Student: The target is a response regulator from Nitrospira, possibly just one domain of it: MSIPSVFVVDDDEVVRLNIGKKLSRLHCSVRAFESGEALMEFLRDYRDEPDVILVDYKMGGMNGVETLQAIRKFSSVPAIIFTAYEGRIDPQEIKEIGNCEVMIKTVDLHNLSHMVNGVMALRNLRKVDCWVDTGGLPT

The starting binder is a nanobody: QVQLVESGGGLVQAGGSLRLSCAASGSSSPLMLAGWYRQAPGKQRELVAAIGRFGLSGYADSVKGRFTLSRDNAKNTVYLQMNSLKPEDTAVYYCNVLAEGKYWGQGTQVTVSS

Structure prediction before any mutation:
């Protein structure tokens, strides 16, 4: 049984640390990124994708939707957009990203672990290879 | 406080069909994830099917092609259409949803006779 791997993208250091603590207590391996650009740079250098990406919607530079759109050029890895403002996200864009769900940020993070586990369960049921091997990441 | 009302279980002969429903009430937010688990006597509870808000869905191999999961977001209700039922499908079926929290239904018995 492998430990779930979660990549967290949020430009707020306190949020990154709190999410990291919560998921680690639930026996997840967590890697945190301060921006969509930092995540894309990491993925360009490595083929080792996470089991799920948790990304904040509103960030300086690339926002969460833009970040996932870029990732979808080479990966279908499950994603959760973690937003304070669901009304600012176009549901059609989420459907077009694919393999993506949205969660409203609250001061209470207990539902985060349930959402991560739920998305992981869906991934296991689909038995879909989330990795597309092209010999490298697109630019 | 979210409450789940499950219905649609019962006794059916092999080859028959049942439709389970799970209506969530008291939720101030949409159901983010919803699904069905089942547990047969002496076995572990297993995920049968699950669906997200934006059309992401998955099915256990043992039910793929026979079971269809759908949701009605306006009614906060999830449906499991079970066709071509087999004795191996006999179990207690539990609705599970994620909304303001994670909630379980009381379970409904499905019995498939040969």
């Amino acid at each position: 049984m492998s430990i779930p791997s979660v990549f967290v993208v949020d430009d707020d250091e306190v949020v990154r640390l709190n999410i990291g603590k919560k998921l680690s207590r639930l026996h997840c391996s967590v890697r945190a990124f301060e921006s969509g650009e930092a995540l894309m740079e990491f993925l360009r250098d490595y083929r080792d994708e996470p089991d799920v990406i948790l990304v904040d919607y509103k960030m300086g530079g690339m926002n969460g939707v833009e970040t996932l759109q870029a990732i979808r050029k080479f990966s279908s890895v499950p994603a959760i957009i973690f937003t304070a403002y669901e009304g600012r996200i176009d549901p059609q864009e989420i459907k077009e990203i694919g393999n993506c769900e949205v969660m409203i940020k609250t001061v209470d993070l207990h539902n985060l672990s349930h959402m991560v586990n739920g998305v992981m369960a869906l991934r296991n049921l689909r038995k879909v290879d989330c990795w597309v091997d092209t010999g490298g990441l697109p630019t | 406080q979210v409450q789940l009302v499950e219905s649609g279980g019962g006794l059916v002969q092999a080859g028959g069909s049942l439709r389970l429903s799970c209506a969530a009430s008291g939720s101030s937010s949409p159901l983010m994830l919803a699904g069905w688990y089942r547990q047969a006597p002496g076995k572990q509870r297993e995920l049968v099917a699950a669906i997200g808000r934006f059309g992401l869905s998955g099915y256990a191999d043992s039910v793929k092609g026979r079971f269809t999961l759908s949701r009605d977001n306006a009614k906060n209700t999830v449906y499991l259409q079970m066709n071509s039922l087999k004795p191996e499908d006999t179990a207690v079926y539990y609705c599970n949803v994620l909304a303001e929290g994670k909630y379980w239904g009381q379970g409904t018995q499905v019995t498939v006779s040969s």

How does it sit?

Tutor: All structures and outcomes here are computed from modelled interfaces rather than measured. Numbering runs sequentially along each chain, without an antibody scheme.

In CDR2, R53 forms a salt bridge with target E86, F54 nestles among target P91, I94, K95, E101 and V102, L56 meets target N99 and L122, and S57 makes a backbone hydrogen bond to target R126. CDR1's M32 rests on target M103. Binder L33, L47, A50 and L98 line the target helix spanning H114 to L125, while CDR3's A99 and E100 make backbone hydrogen bonds to target N111.

Student: What does R53Y+S57T do to the binder?

Tutor: It ranks far lower, so the start remains the incumbent. No reliable pose emerges. Tyrosine cannot reproduce arginine's salt bridge with target E86, and threonine adds a branch near target R126, but either could be responsible.

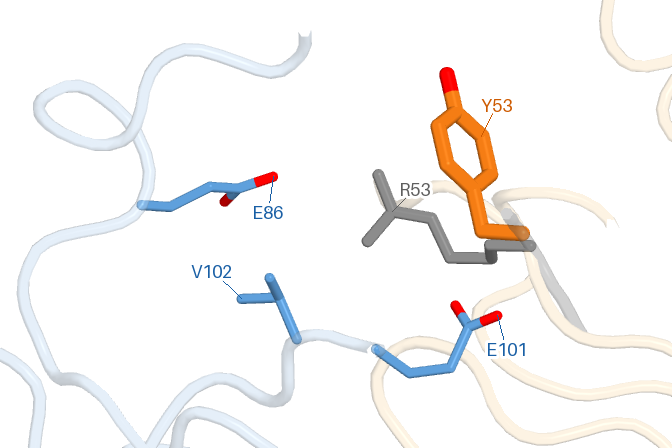
R53Y near target E86, E101 and V102, with the old side chain gray, the new one orange and target residues blue. Throughout, dashed lines are the polar contacts of just the one model drawn; only those that persist from model to model count as bonds in the text.

Student: And L56M?

Tutor: This variant is predicted to bind more tightly and becomes the incumbent. Methionine keeps leucine's contacts with target N99 and L122, extends to P78, C100, E101 and V119, and adds a backbone hydrogen bond to E101. Its longer, flexible side chain probably fits better between the target's strand and helix.

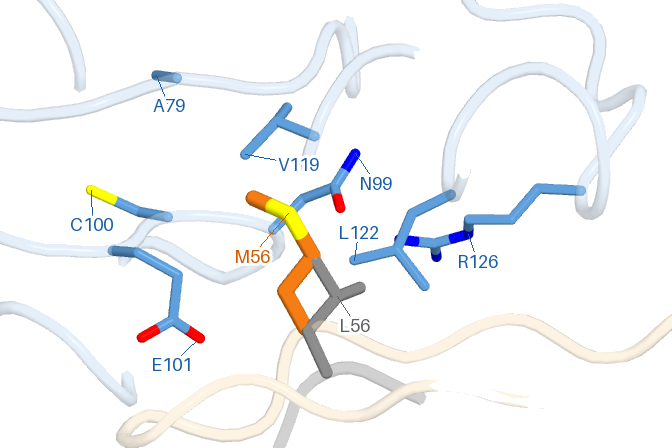
L56M among target N99, C100, E101, V119 and L122.

Student: What about F54D+G101Q?

Tutor: The calculation strongly disfavors it, and the incumbent stays. No dependable pose is found. Aspartate would put a charge where phenylalanine covers the largely nonpolar patch of target P91, I94 and V102, a plausible cost. Binder G101 only grazes target N111, though replacing a loop glycine could also matter.

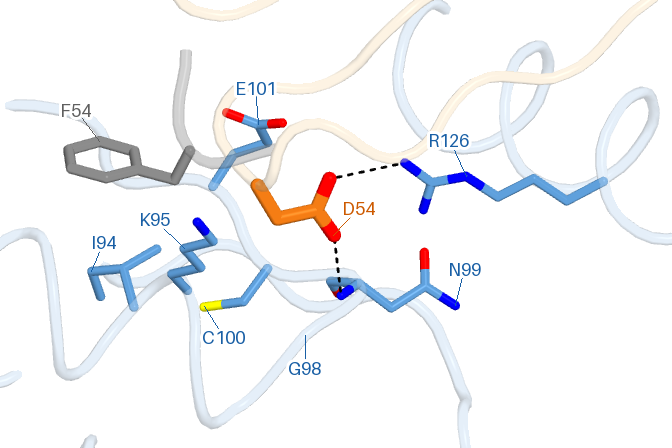
F54D near target I94, K95 and E101.

Student: How does S29F+M32L fare?

Tutor: It ranks about level and is not kept. Binder position 29 has no consistent contact with either side chain. The pose shifts, and L32 lies against target H114 and M115 instead of M103. Binder L98 loses those same helix residues but gains target G118, while binder E100 gains a hydrogen bond to target N117. The exchanges appear to cancel.

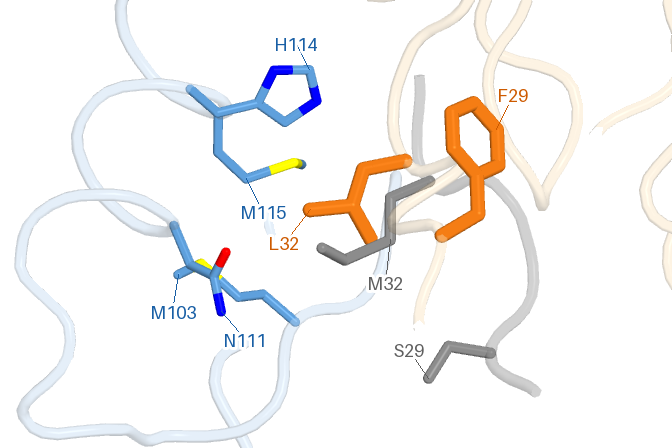
S29F+M32L with target M103, N111, H114 and M115.

Student: What happens with F54I+A99G?

Tutor: The calculation favors it, and both substitutions carry forward. Isoleucine retains target P91, I94, K95 and V102, plus the backbone hydrogen bond to E101, so an aromatic ring seems unnecessary. G99 gives up alanine's backbone hydrogen bond to target N111. The pose shifts, bringing binder M32 against target I80, E101 and M115, while binder L33, A50 and M56 lose some helix contact. The reseating may help, but neither substitution can be credited alone.

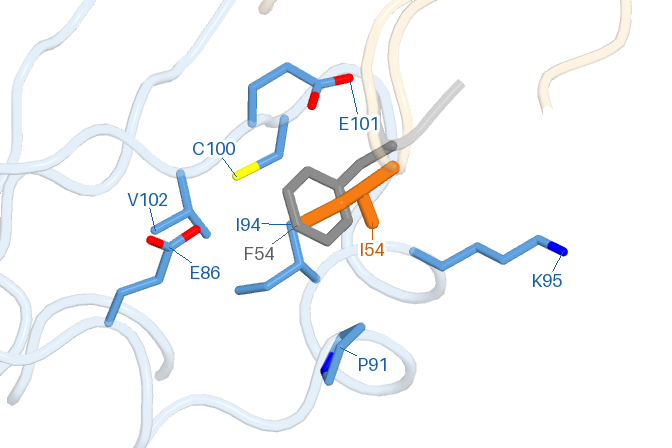
F54I beside target P91, I94, K95 and V102.

Student: And I54V+S57T?

Tutor: Predicted binding is much weaker, so the incumbent holds. The shorter valine still meets target P91 and I94 but loses K95 and V102. Threonine lacks serine's backbone hydrogen bond to target R126, and binder G55 loses its backbone pairing with target N99 and C100. CDR2 seems to loosen, through either change or both.

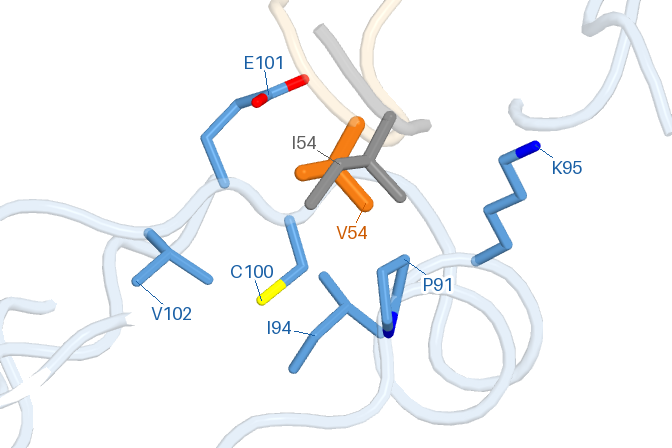
I54V with target P91, I94, K95 and V102.

Student: What about I54M+E100S?

Tutor: It ranks lower and is dropped. Methionine touches target P91, I94 and E101 but lets go of K95 and V102. Serine lies against target H114, which glutamate only brushes. Elsewhere, binder M32 loses target I80 and E101, and binder G55 its hydrogen bond to target N99. Methionine may fit this patch less well than isoleucine, though the pair leaves that uncertain.

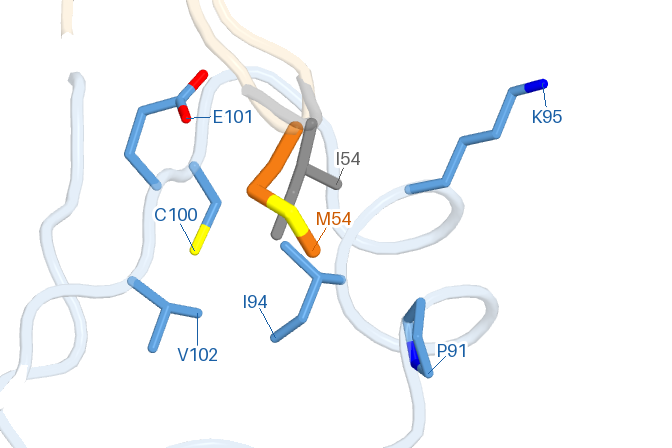
I54M with target P91, I94, K95 and E101.

Student: How about P30S+A34M?

Tutor: Tighter binding is predicted, making this the incumbent. Neither position touches the target consistently before or after, so the contacts offer no explanation. An indirect effect on CDR1's shape is conceivable.

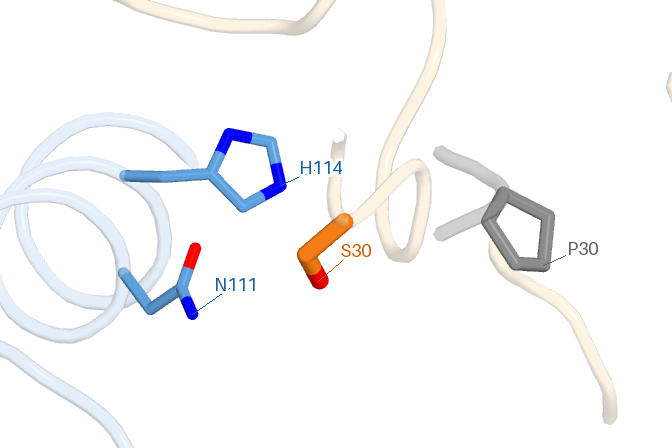
P30S near target N111 and H114, with the old binder laid onto the new pose.

Student: What does S57P+G58P do?

Tutor: It is heavily disfavored by the calculation and discarded. The model cannot settle on a pose. In the incumbent, S57 makes its backbone hydrogen bond to target R126, and G58 skims target L122, L125 and R126. Prolines restrict the backbone and lack an amide hydrogen, so they may distort this stretch.

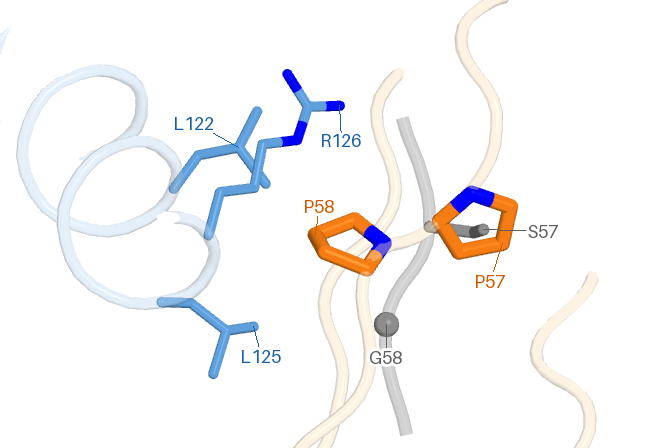
S57P+G58P beside target L122, L125 and R126.

Student: And S30G+R53F?

Tutor: This variant ranks far below the incumbent, which stays. G30 just brushes target N111, and F53 keeps arginine's backbone hydrogen bond to target E101, so the contacts explain little. Removing a positive charge near the target's glutamates may hurt, as might a more flexible CDR1.

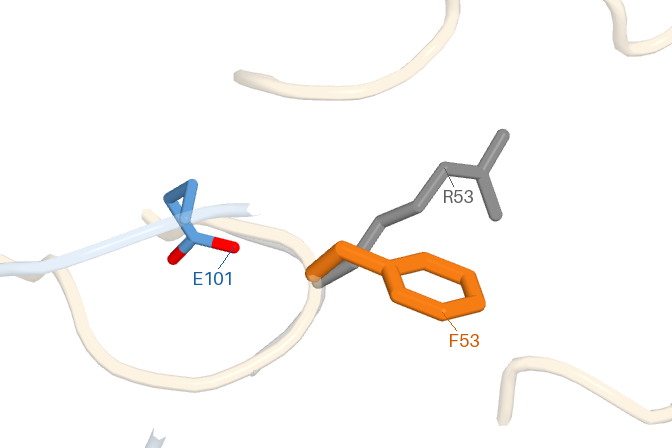
R53F beside target E101.

Student: What about R53Y+I54V?

Tutor: It is predicted to bind far more weakly and is set aside. Both positions keep their backbone hydrogen bonds to target E101. Valine meets target I94, K95 and E101 but loses P91 and V102, and binder M32 comes away from target I80, E101 and M115. Each substitution has already appeared in another poorly ranked pair, so both are suspect, without either being isolated.

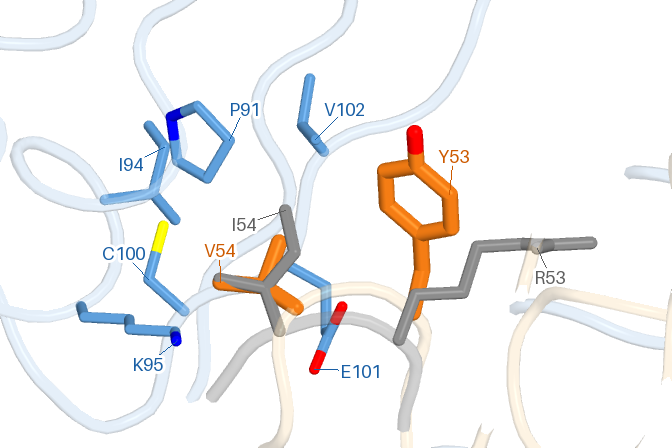
R53Y+I54V with target P91, I94, K95, E101 and V102.

Student: How does S30V+E100S fare?

Tutor: It ranks higher and takes over as incumbent. Valine gives position 30 a nonpolar contact with target H114. Binder E100, which by this stage hydrogen bonds to target S113, N117 and the H114 backbone, gives way to a serine that scarcely reaches H114. Binder Y103 now lies against that histidine and hydrogen bonds to it, and these new contacts may outweigh the losses. Since E100S also appears in a lower-ranked pair, its own contribution is unclear.

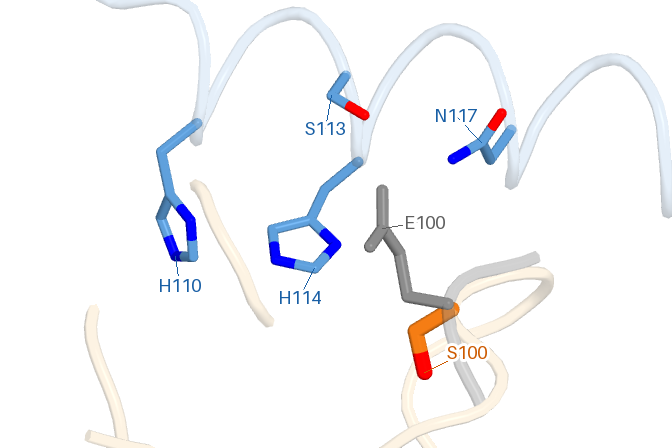
E100S near target S113, H114 and N117.

Student: And Y59N+V97R?

Tutor: The calculation disfavors it, leaving the incumbent in place. Position 59 only skims target L125 either way. Arginine contacts and hydrogen bonds to target H114, which valine hardly reaches, but binder V30 loses its contact there and binder Y103 its hydrogen bond. Binder I54 also loses target V102. Arginine may be displacing better partners of the histidine.

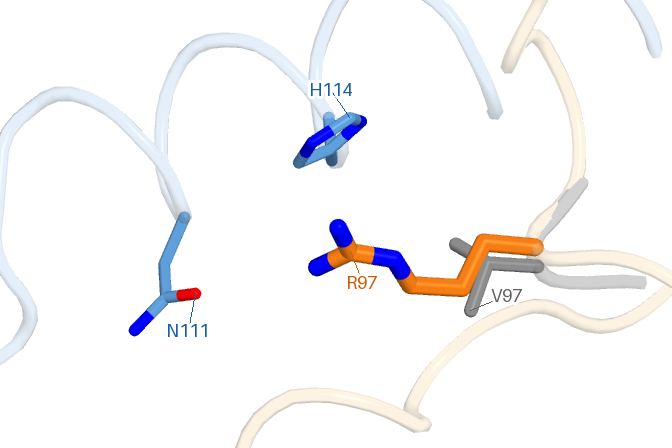
V97R with target N111 and H114.

Student: What happens with L33N+L98M?

Tutor: Much weaker binding is predicted, and the incumbent stands. No trustworthy pose results. Binder L33 normally covers target G118 and V119, and binder L98 covers target G118, A121 and L122. Polar asparagine seems ill suited to that nonpolar helix face, although methionine may share the blame.

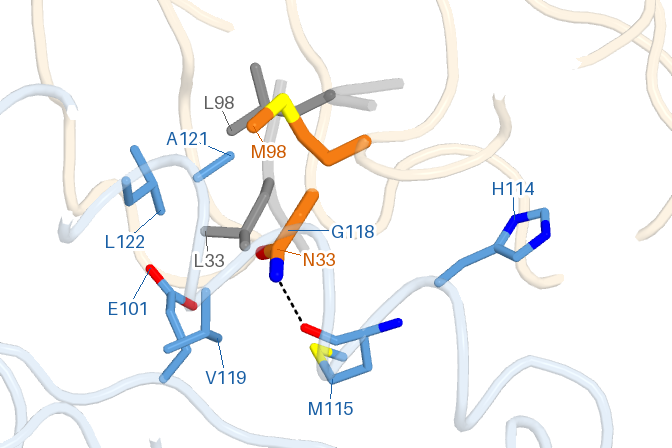
L33N+L98M facing target G118, V119, A121 and L122.

Student: What about G58D?

Tutor: It ranks far lower and is not adopted. Where glycine lightly touches the helix, aspartate forms a salt bridge with target R126 but also approaches the like-charged target E101. The pose shifts: binder M32 loses target I80 and E101, and binder R53 loses its backbone hydrogen bond to target E101. Repulsion and added bulk probably cost more than the salt bridge returns.

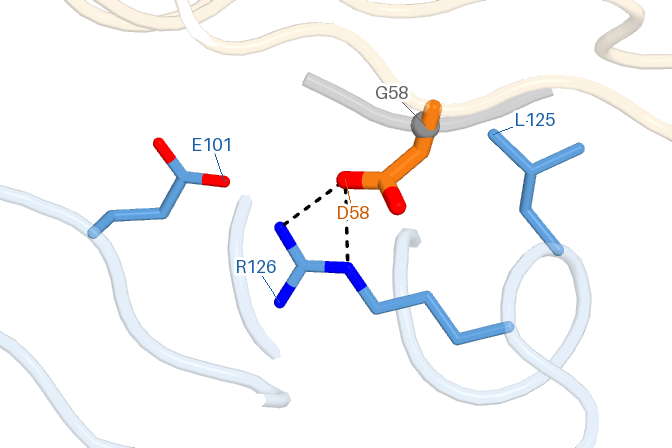
G58D near target E101, L125 and R126, with the old binder laid onto the new pose.

Student: Which design comes out best overall?

Tutor: The one carrying P30V+A34M+F54I+L56M+A99G+E100S relative to the start. It ranks far higher than the starting design, with a confidently predicted interface: QVQLVESGGGLVQAGGSLRLSCAASGSSSVLMLMGWYRQAPGKQRELVAAIGRIGMSGYADSVKGRFTLSRDNAKNTVYLQMNSLKPEDTAVYYCNVLGSGKYWGQGTQVTVSS

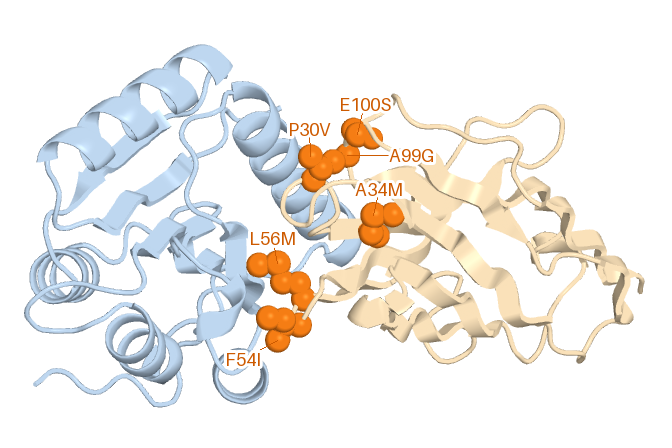
The whole final complex, target pale blue and binder pale orange, with side chains that differ from the start as orange spheres.

Student: So what does this target want from a binder?

Tutor: The predictions favor a CDR2 whose backbone hydrogen bonds to the target strand at N99 to E101, with nonpolar side chains on either side. Methionine at binder 56, reaching toward target P78 and L122, is the one gain isolated by a single substitution. The best design also has isoleucine at 54 against target P91, I94 and V102, arginine at 53 opposite target E86, and small residues at 55, 57 and 58.

It covers target I80, M103 and the helix face with nonpolar binder M32, L33, L47 and L98, and engages target H114 through binder V30 and Y103.

The calculation disfavors aspartate at binder 58. With less certainty, because they appear only in pairs, it disfavors aromatics at 53; aspartate, valine or methionine at 54; threonine at 57; prolines at 57 and 58; asparagine at 33; and arginine at 97. A new salt bridge or hydrogen bond does not appear to pay here if it unsettles the surrounding fit.